The starting design is a 120-residue nanobody (VHH) aimed at the protein component of ribonuclease P from a Chloroflexota bacterium. This protein helps the enzyme's RNA subunit trim precursor tRNAs. How the nanobody sits is an open question from the outset: the model gave it no placement on the target that could be trusted, so none of its side chains can be assigned a partner. Structures and rankings here were all computed, none measured, and "ahead" and "behind" refer to predicted interface quality only. Numbering runs straight along each chain as shown.

Target sequence: MNKQKKLLKTTDFNDVRKRGRSWSDRNLILVVAKRESFNSNEHTRIGFIVSKKIGNAVVRNKCKRRLRELLSKIEIAYGFDVVFICRKSMVASRYEEIQFSVISLLSRAQLIKSMATNVD

Starting nanobody: QVKLQQSGGGLVQPGGSLRLSCAASESIFRRSIFGWYRQAPGNQRELVATISSKGLTYYADSVKGRFTISRDNAKNTVYLQMNNLEPGDTAVYYCNLISGSEDRLSREYWGQGTQVTVSS

Predicted structure:
């Protein structure tokens, strides 16, 4: 995680899932909840859920590692709690397919940080 | 900096067709994703379709089977073929690019917008 992102505690996952909005595709479910606005929170917190149904510990850790690597290279908006839930199809998916899922879901949730304002 | 130049659009009768184009002004990082969004007056901007550099696609349910996104990587251009247009498709259509620089994977760029009007 870069300094813009913090790890979401496992104890907070259920709260985010209850109060958040979700988007999904074949590889991932993305759940997003806004952090309280009157707290000056500059960091987005990110959690990963990989069910034991997905595979053994080696498989599950690989899924989490692939997501952490992708997310370390993506600029996302501040002030959110974000949970990625891995679906079974992700296990067999190629890197480019998972990258497309992550970026597309973040864009659909309006979490991609915009650095350019010089649109004509 | 990347600039997105849109073309196409206009006035069409229900059942008609239009093709929108969006060209990026510069070479784009290989892992780019183009998208089309639309915004009707008083509404939030909504996703219509996205396409990866490898041809992976996503369509909103409201346009599946009627709209086709495609890209020409050699021309840095994305297209939206819109068939069987309905009055509910009336909106300003924006192209969107998510692309990386040398030290960042994603930056979000927007085109200037193109009006599409479907009226009898």
């Amino acid at each position: 995680m870069n300094k813009q992102k913090k790890l979401l505690k496992t104890t907070d996952f259920n709260d985010v899932r209850k109060r958040g909005r979700s988007w999904s595709d074949r590889n991932l479910i993305l759940v997003v909840a806004k952090r309280e606005s009157f707290n000056s929170n500059e960091h987005t917190r990110i959690g990963f859920i990989v069910s034991k149904k997905i595979g053994n510990a080696v498989v599950r850790n690989k899924c989490k590692r692939r997501l952490r690597e992708l997310l370390s290279k993506i600029e996302i908006a501040y002030g959110f709690d974000v949970v990625f839930i891995c679906r079974k199809s992700m296990v067999a998916s190629r890197y480019e397919e998972i990258q497309f899922s992550v970026i597309s879901l973040l864009s659909r949730a309006q979490l991609i940080k915009s650095m350019a304002t010089n649109v004509d | 900096q990347v600039k997105l130049q849109q073309s196409g659009g206009g006035l069409v009768q229900p059942g008609g067709s239009l093709r929108l184009s969006c060209a990026a002004s510069e070479s784009i990082f290989r892992r780019s994703i183009f998208g089309w969004y639309r915004q009707a007056p008083g509404n939030q901007r909504e996703l219509v379709a996205t396409i990866s550099s490898k041809g992976l696609t996503y369509y909103a349910d409201s346009v599946k089977g009627r709209f086709t996104i495609s890209r020409d990587n050699a021309k840095n251009t994305v297209y939206l073929q819109m068939n069987n247009l309905e009055p509910g498709d009336t909106a300003v259509y924006y192209c969107n690019l998510i692309s990386g620089s040398e030290d960042r994977l994603s930056r979000e760029y927007w085109g200037q917008g193109t009006q599409v009007t479907v009226s009898s």

The starting design was the first incumbent. Each candidate was compared with the incumbent of its moment and replaced it only if it came out ahead.

The first candidate carried S52A/K54N, both in CDR2, and came out behind the incumbent in the prediction. S52A removed a small hydroxyl, and K54N exchanged a positive charge for a neutral polar group. Neither the old nor the new residues had a reliable placement, so the contacts cannot say why the pair fell short. The starting design stayed in place.

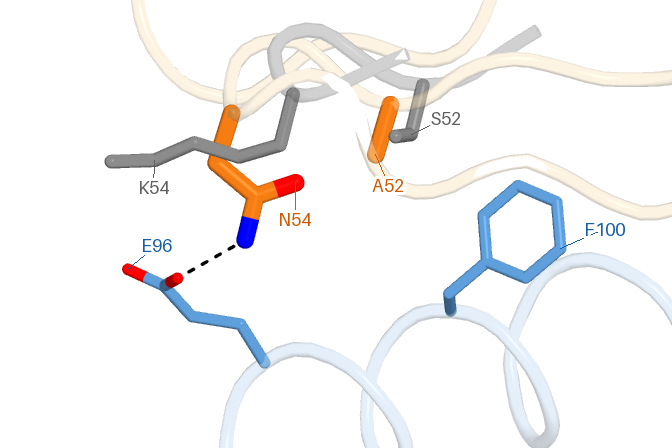
S52A/K54N in CDR2 near target residues E96 and F100, with the old side chains in gray, the new ones in orange and the target in blue. Dashes in these pictures mark polar contacts in a single prediction; the text counts only contacts that most of the models share.

Next came T57S/R104D/R107I, one mutation in CDR2 and two in CDR3. The prediction put this candidate behind as well. T57S was a minor trim, R104D turned a positive charge into a negative one, and R107I replaced a charged side chain with a greasy one. With no dependable pose before or after, no contact explains the result, and the three effects cannot be separated. The incumbent was unchanged.

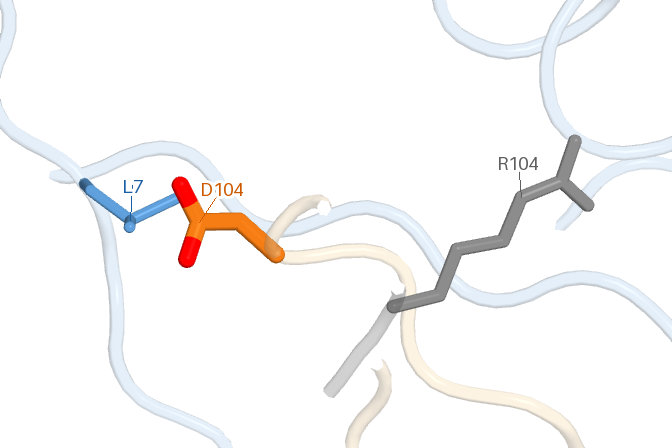
R104D in CDR3 near target residue L7, with the old binder laid onto the new pose.

L56K/Y58D put two charged residues into CDR2, where a leucine and a tyrosine had been. Behind again, said the prediction. Both mutations gave up nonpolar or aromatic surface, which often matters in a protein interface, but the lack of a trustworthy pose on either side leaves that as a general remark rather than an explanation. The starting design remained the incumbent.

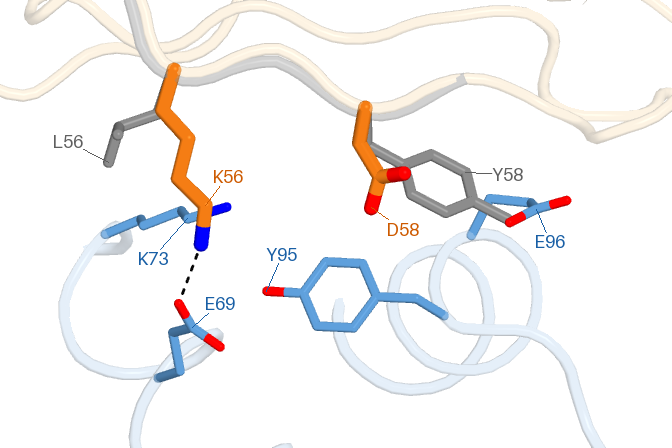
L56K/Y58D in CDR2 near target residues E69, K73, Y95 and E96, with the old binder laid onto the new pose.

The candidate with I28V in CDR1 and G100L in CDR3 came out far ahead of the incumbent in the prediction. It also had a placement that could be read. L100 lay against Q99 and I103 on a target helix, whereas V28 had no lasting contact with the target. A likely reason is that leucine offered nonpolar surface that glycine lacks, although the two mutations were not tested apart. Both were carried forward in the new incumbent.

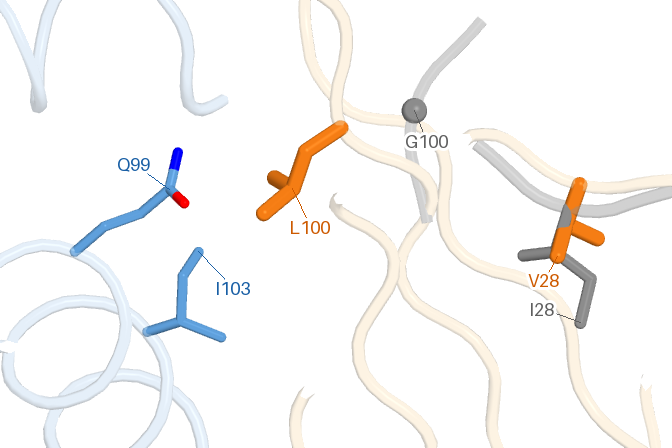
I28V/G100L, with target residues Q99 and I103.

S52W/Y58E/E108V changed two CDR2 positions and one in CDR3, and this candidate came out far behind. In the incumbent, S52 rested on the target's F100, Y58 touched F100 and R108 and also hydrogen-bonded to R108, and E108 sat against S114. In the candidate, none of the three new residues had a reliable placement. Losing the tyrosine's aromatic ring and hydrogen bond may have contributed, but the blame cannot be divided among the three. The incumbent was kept.

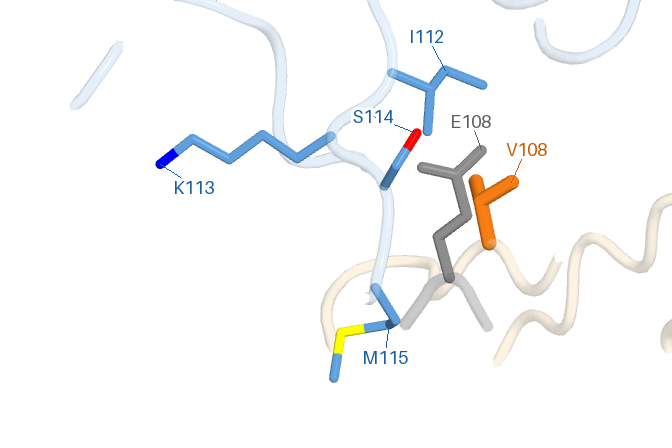
E108V in CDR3, with target residues I112, K113, S114 and M115.

E108L, in CDR3, was tried alone. It came out ahead in the prediction and became the incumbent. Both the old glutamate and the new leucine sat against the target's S114, so the listed contact does not explain the gain. One plausible reading is that a nonpolar side chain suited this stretch of the target, which includes I112 and M115, better than a charged one.

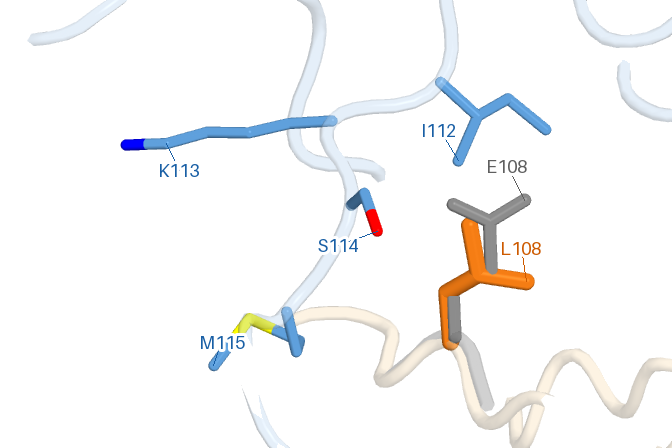
E108L in CDR3, with target residues I112, K113, S114 and M115.

S106Y, another single mutation in CDR3, finished level with the incumbent in the prediction. The backbone pairing between position 106 and the target's K73 survived. Y106 added contacts with K73, I74, Q99 and I103, plus a hydrogen bond to Q99. Elsewhere, the backbone of R31 gained a hydrogen bond to Q99 and R107 came to rest on M115, but L100 lost its contacts with both Q99 and I103. The large new side chain may have gained at one spot roughly what it cost at another. S106 was retained.

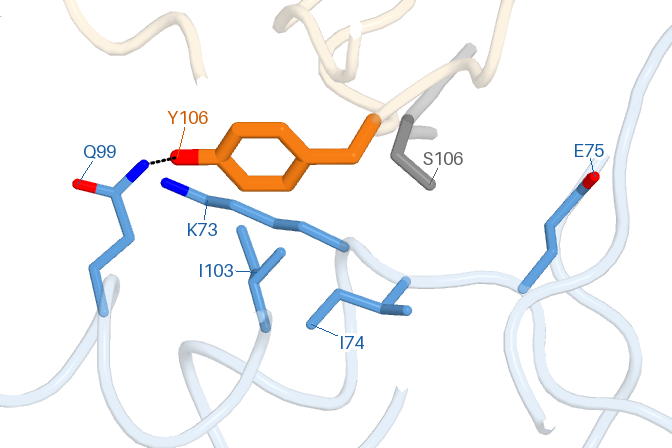
S106Y in CDR3, with target residues K73, I74, E75, Q99 and I103.

L56A/S101H, one mutation in CDR2 and one in CDR3, left its candidate far behind. L56 had been lying against E97 and F100 on the target, while A56 kept only a faint touch on F100. H101 gained a hydrogen bond from its backbone to K73, where S101 had made only slight contact. The likely cost was the nonpolar surface lost at position 56, though the pair was never split. Neither mutation was carried forward.

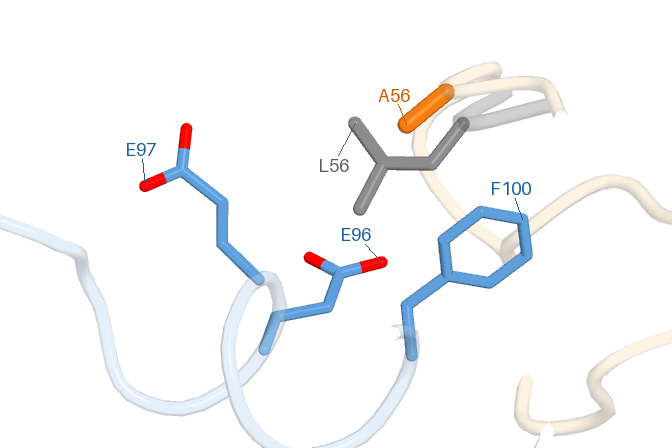
L56A in CDR2, with target residues E96, E97 and F100.

F34L/S99D/S106I combined one CDR1 mutation with two in CDR3, and the prediction placed it ahead. Positions 34 and 99 had no lasting contact with the target before or after. I106 kept the backbone pairing with K73 and added contact with I74, a match of two nonpolar side chains. L108 also reached I112, while L100 let go of I103. The new contact at 106 is a reasonable explanation, but nothing isolates it from the other two mutations. All three entered the new incumbent.

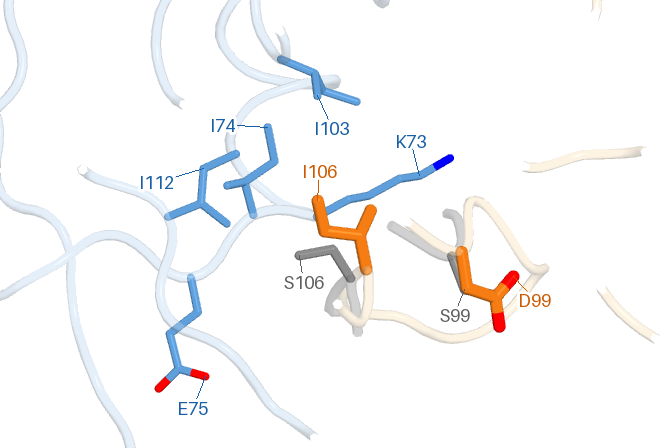
S99D/S106I in CDR3, with target residues K73, I74, E75, I103 and I112.

I33W/S52W/L108V touched all three CDRs and came out behind the incumbent, with the whole nanobody shifted on the target. I33 had rested on F100 and I103; W33 kept F100 but exchanged I103 for Q99. W52 added E96 to the F100 contact that S52 already had. V108 held on to I112, lost S114 and gained a backbone pairing with M115. Y37 moved against S107 and R108, but L56 lost both E97 and F100, and the hydrogen bond from R45's backbone to Q110 disappeared. The bulk of two added tryptophans may have forced the shift, though the candidate cannot show which mutation was responsible. None was kept.

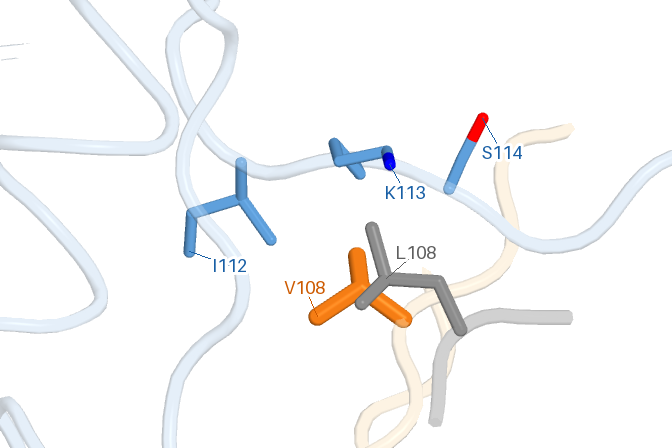
L108V in CDR3, with target residues I112, K113 and S114.

L108I, on its own, came out level with the incumbent. Leucine had sat firmly against I112 and S114. Isoleucine instead made light contacts along the target from I112 to T117, and Q44 of the nanobody came to rest on Q110. Similar size and the same nonpolar character probably account for the tie. L108 stayed.

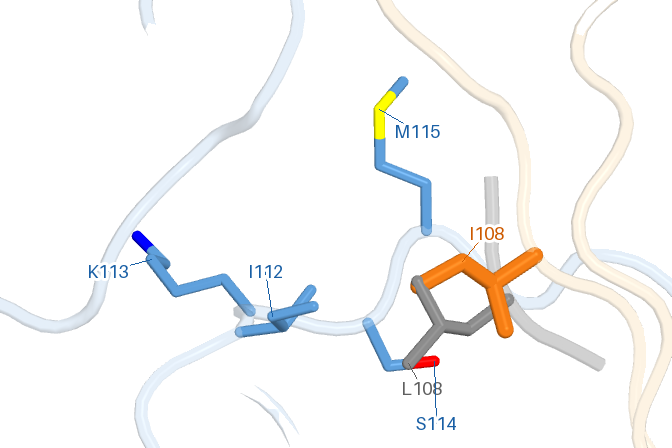
L108I in CDR3, with target residues I112, K113, S114 and M115.

S52W was then tested by itself in CDR2, and it came out far behind. The tryptophan kept the contact with F100 and added one with E96, so the position itself lost nothing. Its neighbors did: T50 and Y58 each lost F100, and L56 lost E97. The ring was probably too large for a place where a small serine left room for the residues around it. The incumbent kept S52.

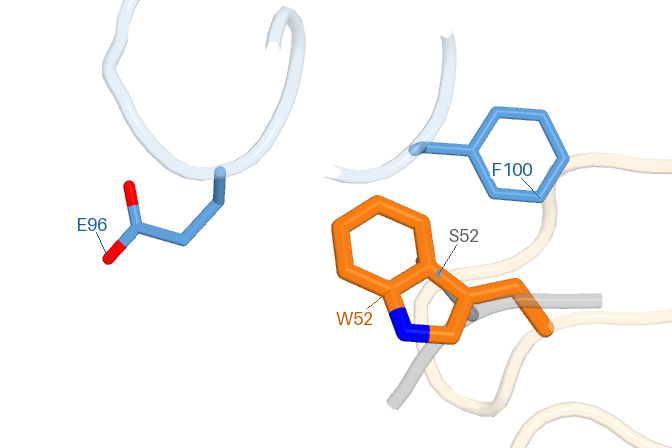
S52W in CDR2, with target residues E96 and F100.

Y109F, near the end of CDR3, drew level with the incumbent in the prediction. Y109 had made no lasting contact with the target, while F109 settled against A116. The mutation removed only a hydroxyl, and the added contact brought no visible advantage. Y109 was retained.

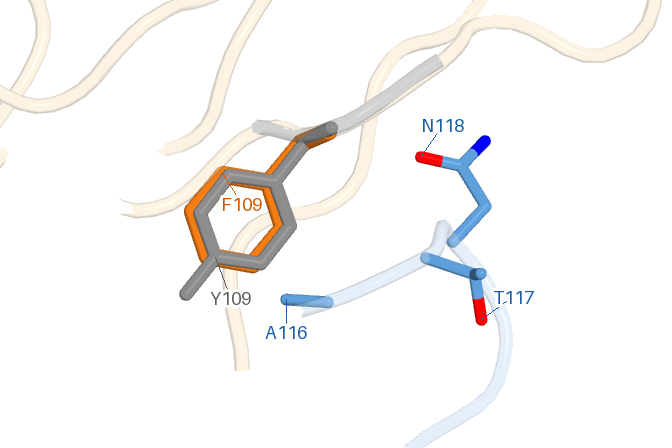
Y109F in CDR3, with target residues A116, T117 and N118.

L100G/I106S/L108E replaced three nonpolar CDR3 residues with the ones the starting design had there. The candidate came out far behind. The incumbent's L100 lay against Q99, I106 paired with K73 through the backbone and touched I74, and L108 sat on I112 and S114. After the swap, none of the three positions had a dependable placement. Loss of nonpolar surface is the natural inference, though it applies to the three together and not to any one of them. The incumbent stood.

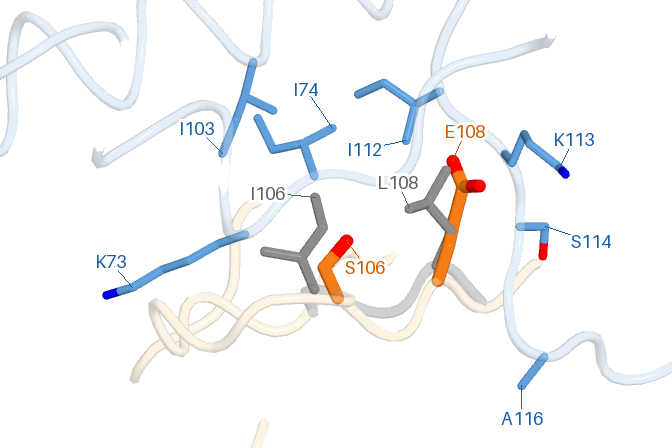
I106S/L108E in CDR3, with the variant laid onto the earlier design's pose and target residues K73, I74, I103, I112, K113, S114 and A116 drawn.

I51L in CDR2 and L100E/L105I in CDR3 made up another triple mutation, and it too came out far behind. Position 51 made the same light touch on F100 either way. E100 still lay against Q99, but L105's firm contact with K73 faded to slight touches on K73 and E75. Y37 gained a hydrogen bond to S107, and Q44 gained contact with Q110. A charge at position 100 and a weaker fit at 105 are both possible causes, and the contacts do not choose between them. No mutation was carried forward.

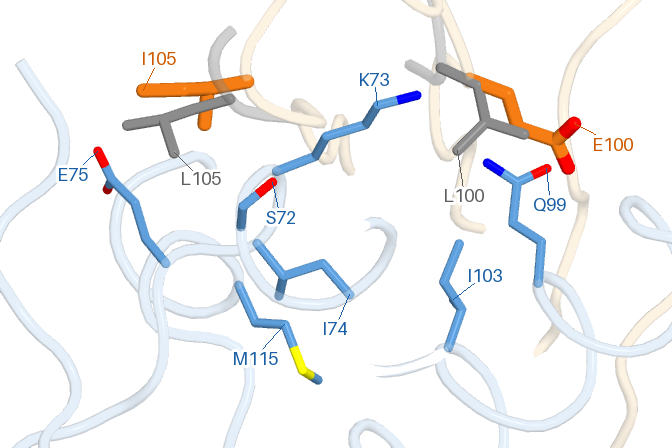
L100E/L105I in CDR3, with target residues S72, K73, I74, E75, Q99, I103 and M115.

Y109I came out level with the incumbent. Neither tyrosine nor isoleucine made a lasting contact with the target at this position, which fits the lack of any clear change, even though Y58 lost its contact with F100. Y109 stayed.

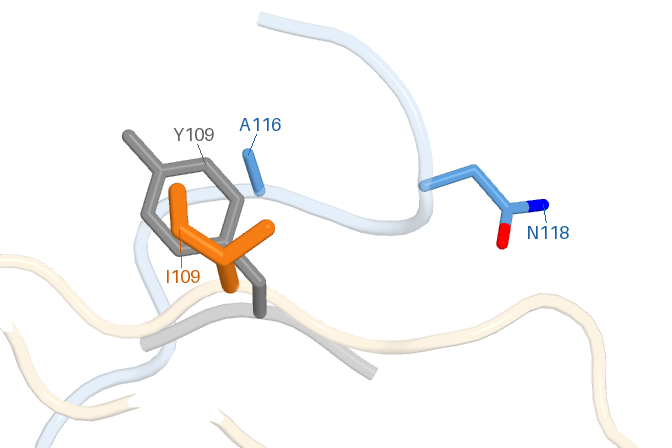
Y109I in CDR3, with target residues A116 and N118.

The overall best was therefore the incumbent that already held I28V, F34L, S99D, G100L, S106I and E108L. It came out far ahead of the starting design in the prediction, with a confidently modelled interface.

Final nanobody: QVKLQQSGGGLVQPGGSLRLSCAASESVFRRSILGWYRQAPGNQRELVATISSKGLTYYADSVKGRFTISRDNAKNTVYLQMNNLEPGDTAVYYCNLIDLSEDRLIRLYWGQGTQVTVSS

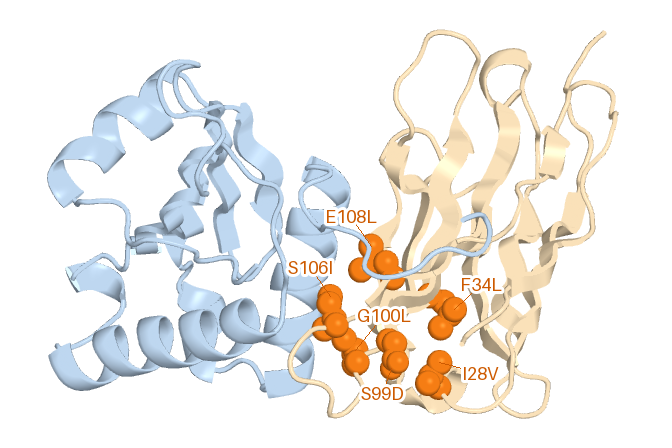
The whole final complex, with the target in pale blue, the nanobody in pale orange and the side chains that differ from the start shown as orange spheres.

What this target wants from a binder, as far as the predictions go, is mostly nonpolar surface around F100 and along the loop from I112 to M115. On the CDR side of F100, the favored set was I33, T50, a small S52, L56 and Y58, with the tyrosine also hydrogen-bonding to R108. Tryptophan at 52 is the clearest thing to avoid, since it fell far behind even alone. Shortening L56 or putting a charge at 56 or 58 also went with poorer results, but always alongside other mutations.

In CDR3, the predictions favored leucine at 100 against Q99, leucine at 105 against K73, and isoleucine at 106, where the backbone pairs with K73 and the side chain meets I74. Tyrosine at 106 matched serine, so bulk there was no gain in itself. At 108, leucine beat glutamate in a direct comparison and isoleucine equalled leucine, so a mid-sized nonpolar residue is favored over a charge; valine appeared only in losing combinations. R107 rested on M115, but its value was never isolated. Position 109 tolerated tyrosine, phenylalanine and isoleucine equally, which makes it a poor place to look for improvement.